Scientist: A tryptophan sits amid a greasy helical patch on this target, a VapC family toxin from a Treponema type II toxin-antitoxin system.

The target is: MIILDTHTLLWFLTDSHKLPEDLKKYISQEKNVSISIVSLWEIAIKKNLGKLKIDYTISQLEKLCYEKAVSILPVIPKDLYILETLERIHNDPFDRIIVCQSISNSATIISKDSTIPRYPVSVKWE

The starting minibinder, 85 residues long, is: GSSSERAEAAEKAEKLAKELREMKENGEKDKDEIAEVAAEFLAYAAMSGAADDDPSYREGFEMVAYILADNDDDLDDFDDDDDDS

How do they fit together?

Colleague: Every structure and outcome here is computed, not measured. The binder's helix 2 lies across that tryptophan, the target's W41, and runs past P93 to R88. Helix 3 covers target I45, L49 and F94, and an acidic tail follows. Swaps are always in the binder, and each variant is compared with the template, the best design so far.

Scientist: What does E36→L/A69→V/D83→N do?

Colleague: It is predicted to be harmless, and the template stays. In helix 2, L36 gives up a salt bridge to target R88 but rests against R88 and R96, which may compensate. V69 meets target L49, while N83 makes no lasting contact.

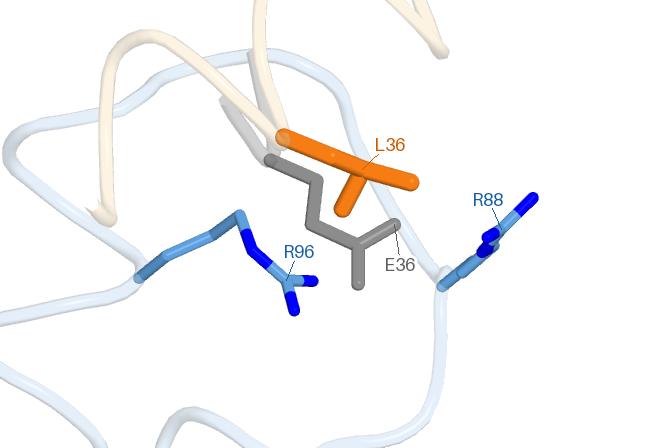
E36→L beside target R88 and R96, with the old side chain gray, the new one orange and target residues blue. In every panel, a dashed line is a polar contact in that particular model; the text follows the consensus of the predictions, so the two can differ.

Scientist: And E36→D/F61→V?

Colleague: That ranks worse. D36 pairs with both target arginines, but in helix 3 valine replaces an aromatic ring against target W41, and binder A46 and D52 lose that tryptophan. Poorer coverage of W41 is a plausible cause.

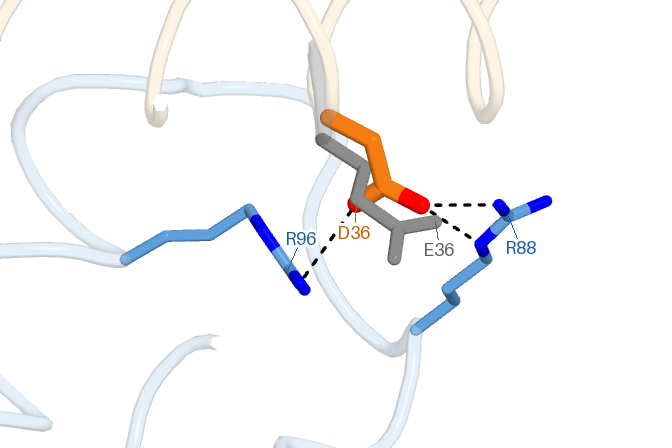
E36→D with target R88 and R96.

Scientist: How about A65→M/D74→Y?

Colleague: Computed binding goes down. M65 reaches target I45 as well as L49, the tail's Y74 only grazes target H7, and binder D52 loses W41. The methionine may crowd the helix 3 face.

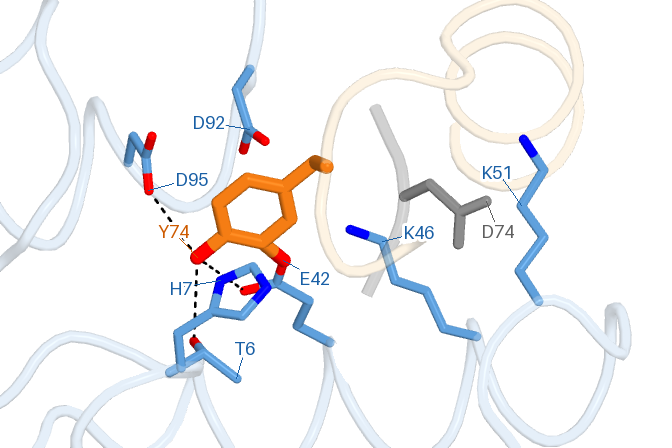
D74→Y near target H7, K46 and K51.

Scientist: What about E33→I/E40→Q?

Colleague: It ranks better and becomes the template. I33 forfeits a salt bridge to target R88, and Q40 lies on target L83 as the glutamate did. The contacts don't explain the gain, though a neutral side chain may suit that leucine better.

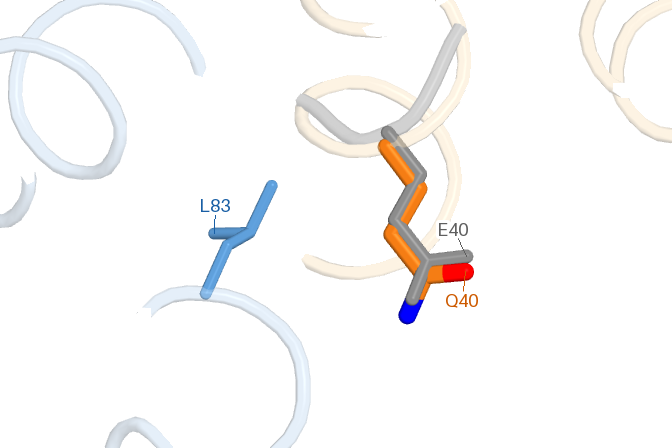
E40→Q against target L83.

Scientist: And A38→N/N71→D?

Colleague: The calculation disfavors it. N38 puts a polar amide on target P93. D71 gains a backbone hydrogen bond to target K51 but brings its negative charge near target D92. Either swap could be costly.

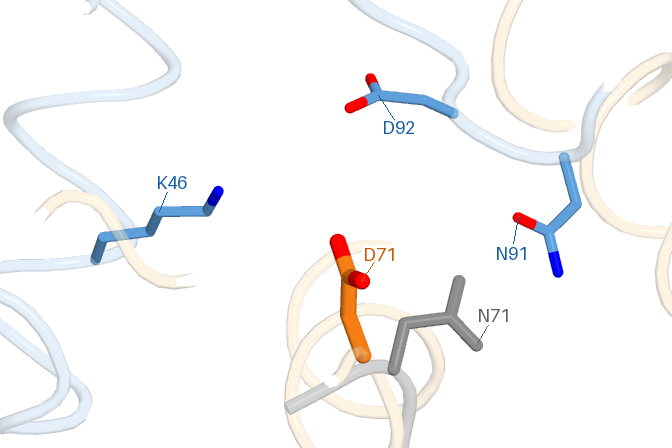
N71→D near target K46, N91 and D92.

Scientist: What happens with E36→R/A43→E/N71→D?

Colleague: It ranks far worse, with no reliable placement of the binder. Judging from the template, R36 would face the target's arginines, and E43 would push a charge against target I97, where alanine fits.

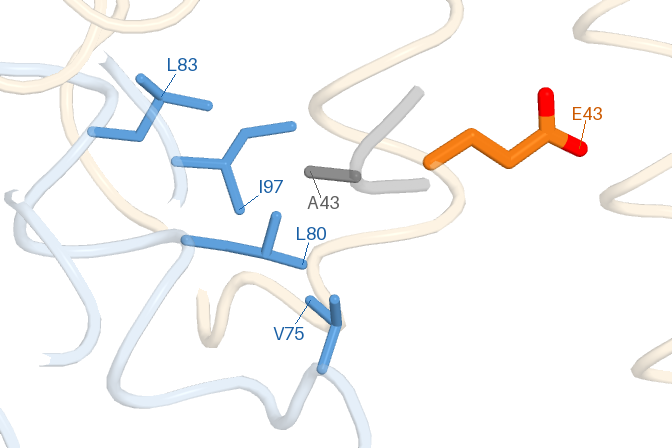
A43→E laid onto the template's pose, among target V75, L80, L83 and I97.

Scientist: And A51→L/L68→Q?

Colleague: That is predicted to be harmful. The binder's loop residue L51 finds no steady partner. Q68 keeps target F94 and makes a backbone hydrogen bond to K51, but loses the leucine's contacts with I45 and K46, suggesting this spot prefers a hydrophobic side chain.

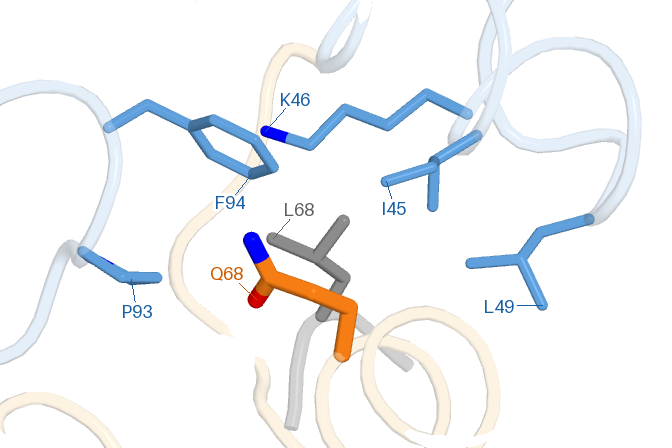
L68→Q near target I45, K46 and F94.

Scientist: How does A39→S/D79→S fare?

Colleague: Computed binding goes up, so both swaps join the template. S39 keeps the alanine's contacts with target L83, P93 and R96, adds I97, and hydrogen-bonds to R96. In the tail, S79 settles against target K53. A small hydroxyl seems to suit 39, though the swaps share the credit.

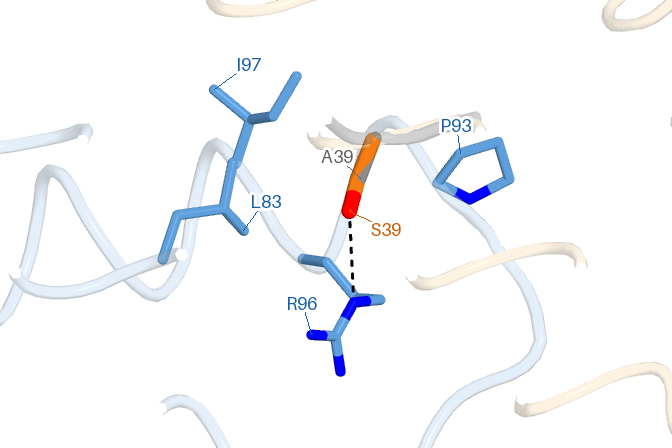
A39→S among target L83, P93, R96 and I97.

Scientist: And E36→D/D52→V/S85→Q?

Colleague: The calculation favors it, and it is the new template. D36 forms salt bridges with target R88 and R96, where glutamate bridged only R88. The loop's V52 replaces a charge beside target W41 and adds hydrophobic contact with I45. Q85 has no steady contact. Since D36 also appeared in a variant that ranked worse, its companions evidently matter.

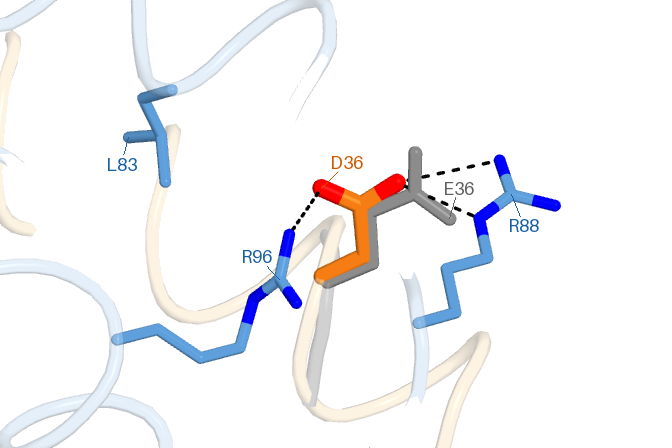
E36→D near target L83, R88 and R96.

Scientist: What about L75→N/D84→W?

Colleague: The ranking hardly moves, so the template stands. N75 largely lets go of target K51 and L52, while W84 finds target T14, I54 and Y56. These tail changes may cancel.

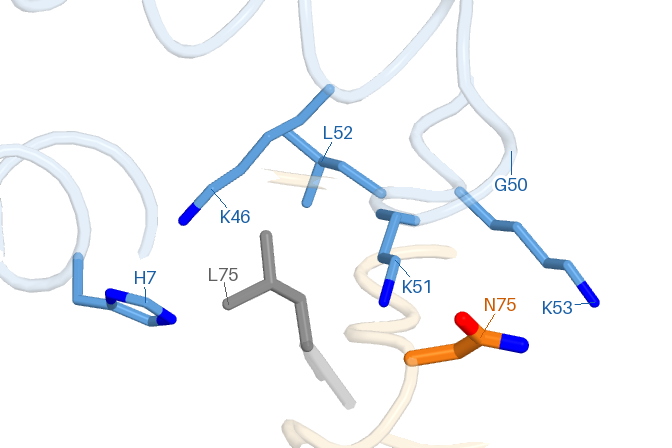
L75→N near target G50, K51 and L52.

Scientist: And Q40→D/F78→D?

Colleague: It ranks worse. Binder F78 lay against target H7, L10, W11, L52 and I54, with a backbone hydrogen bond to K53, and aspartate loses all of that. D40 also slips away from target L83. Both swaps put charge where the partners are largely nonpolar.

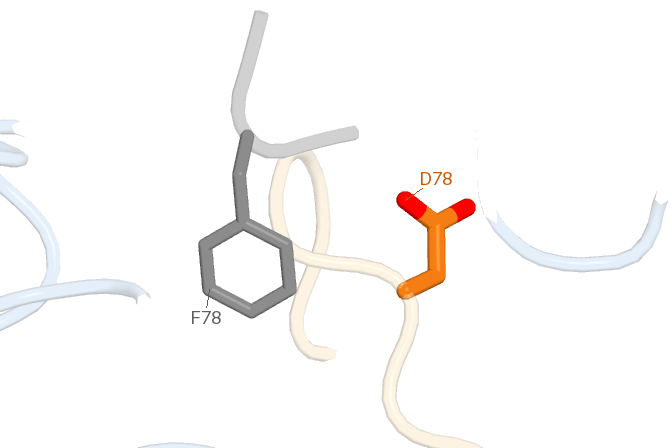
F78→D, with the old binder laid onto the new pose and no target residue near enough to draw.

Scientist: How about A45→R/A65→I?

Colleague: Computed binding drops sharply. R45 sets a long, charged side chain against target W41. I65 adds contact with target I45, which binder V52 loses, and F78's backbone bond to target K53 disappears. I suspect both alanine sites are short of room.

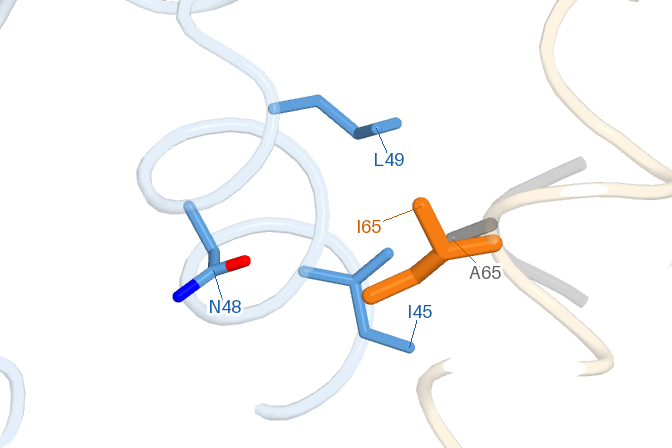
A65→I near target I45, N48 and L49.

Scientist: And S39→K/M47→Q/D82→Y?

Colleague: It is strongly disfavored, and no trustworthy binding arrangement emerges. Lysine would crowd the serine's niche beside the positive target R96, and Q47 would make the contact with target P77 and L80 more polar. D82 had no steady contact to lose.

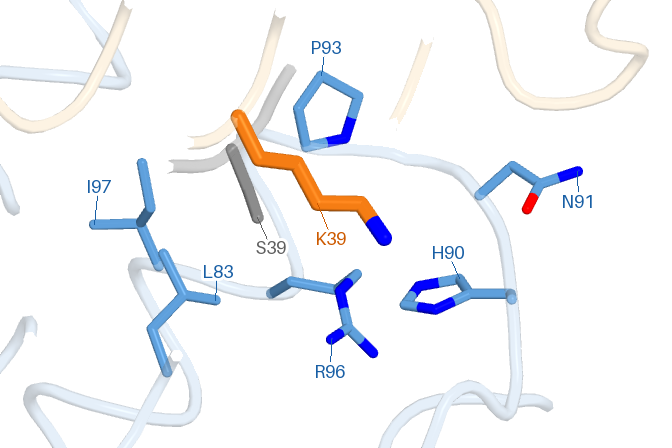
S39→K near target L83, P93, R96 and I97.

Scientist: What does A35→Y/V64→L do?

Colleague: It ranks much worse. Y35 keeps target N91 but loses P93, as does binder A38. L64 spreads from target F94 onto I45 and P93. The extra bulk probably unseats helix 2, despite the new contacts.

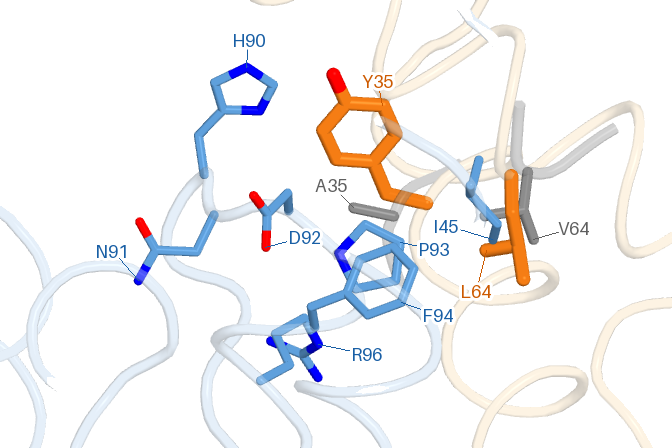
A35→Y/V64→L around target I45, N91, P93 and F94.

Scientist: And A38→Y/D77→P?

Colleague: This is predicted to be harmful. Y38 reaches target F94 as well as P93, but binder L42 loses P93, and D32 and I33 lose R88, as though helix 2 has shifted. P77 in the tail moves from target K53 to T14 and S16.

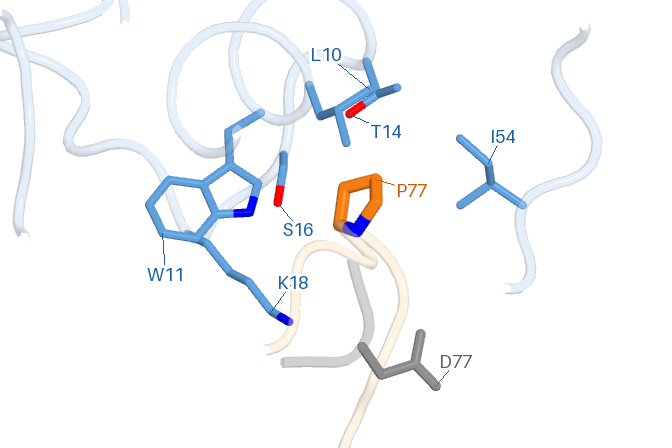
D77→P near target T14 and S16, with the old binder laid onto the new pose.

Scientist: How about A51→T/N71→I/D80→L?

Colleague: It ranks level with the template and isn't kept. I71 trades a hydrogen bond to target N91 for contacts with K51 and D92. L80 in the tail gains target T14, I54 and Y56, but other tail contacts fade, perhaps offsetting that. T51 has no steady partner.

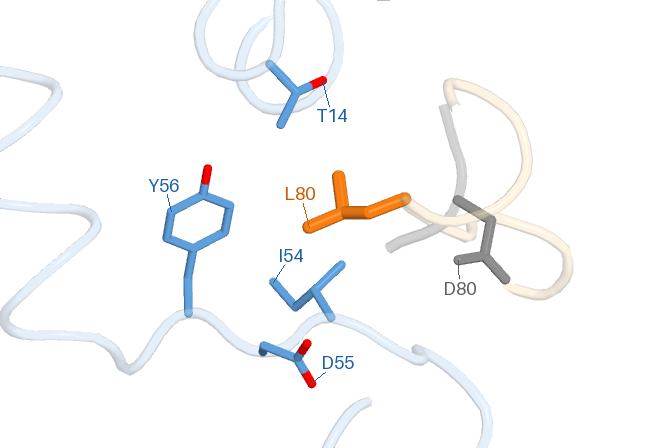
D80→L near target T14, I54 and Y56.

Scientist: And Y44→F/D72→E?

Colleague: That is predicted to be harmless, leaving the template as it is. F44 keeps a ring on target L80 without the hydrogen bond to E84, so the hydroxyl looks dispensable. E72 makes no lasting contact.

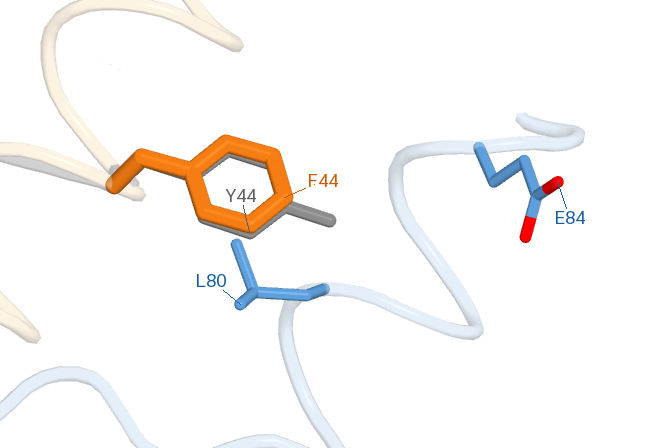
Y44→F beside target L80 and E84.

Scientist: What about N71→R/L75→I/F78→A?

Colleague: Computed binding is essentially unchanged, and the template holds. A78 retains only target H7 and W11. However, R71 forms a salt bridge with target D92 and hydrogen-bonds to N91, while I75 meets target H7, K46 and L52. Those contacts may make up for the missing ring.

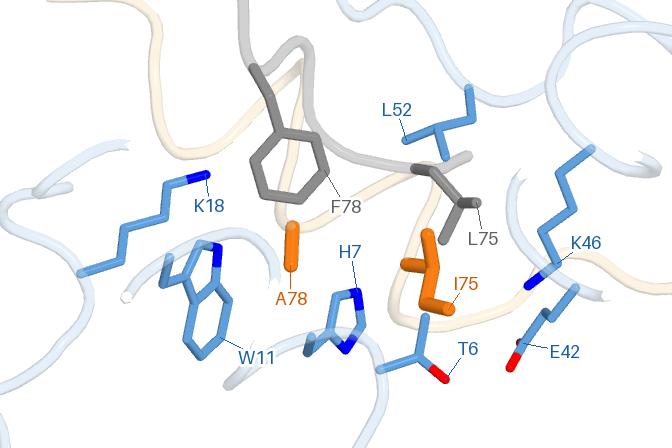
L75→I/F78→A near target H7, W11, K46 and L52, with the old binder laid onto the new pose.

Scientist: And S39→D/L75→Q?

Colleague: It ranks far worse. D39 forms salt bridges with target R88 and R96, but loses I97, and binder D36 no longer rests against either arginine. Q75 leaves target K51 and L52. A similar loss was tolerated with N75, so I suspect the charge at 39.

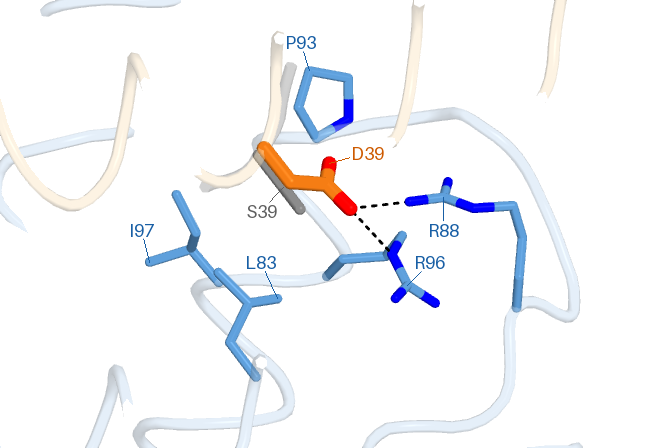
S39→D among target L83, R88, R96 and I97.

Scientist: Which design comes out best overall?

Colleague: The one carrying E33→I/E36→D/A39→S/E40→Q/D52→V/D79→S/S85→Q. It ranks far better than the start, with a confidently predicted interface.

Its sequence is: GSSSERAEAAEKAEKLAKELREMKENGEKDKDIIADVASQFLAYAAMSGAAVDDPSYREGFEMVAYILADNDDDLDDFSDDDDDQ

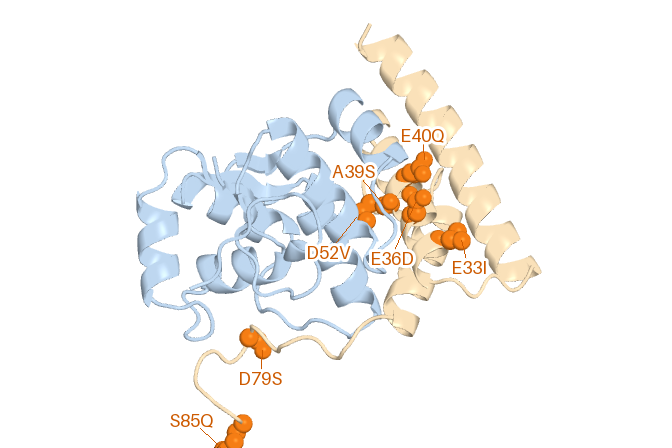
The final complex, with the target pale blue, the binder pale orange and side chains that differ from the start as orange spheres.

Scientist: So what does this target want from a binder?

Colleague: No swap was tested alone, so this is inference. The predictions favor hydrophobic cover for target W41, I45 and F94, supplied by binder L42, V52, F61, V64 and L68. They favor small side chains at binder 35, 38, 43, 45 and 65, serine at 39, and a neutral residue at 40. Aspartate at 36 can pair with target R88 and R96, and a ring at 44 covers target L80. The tail is more forgiving, though F78 seems worth keeping unless other contacts replace it.

They argue against bulk at the small positions, charge at binder 39, 43 or 45, a positive residue facing the target's arginines, and an acid at 71 beside target D92.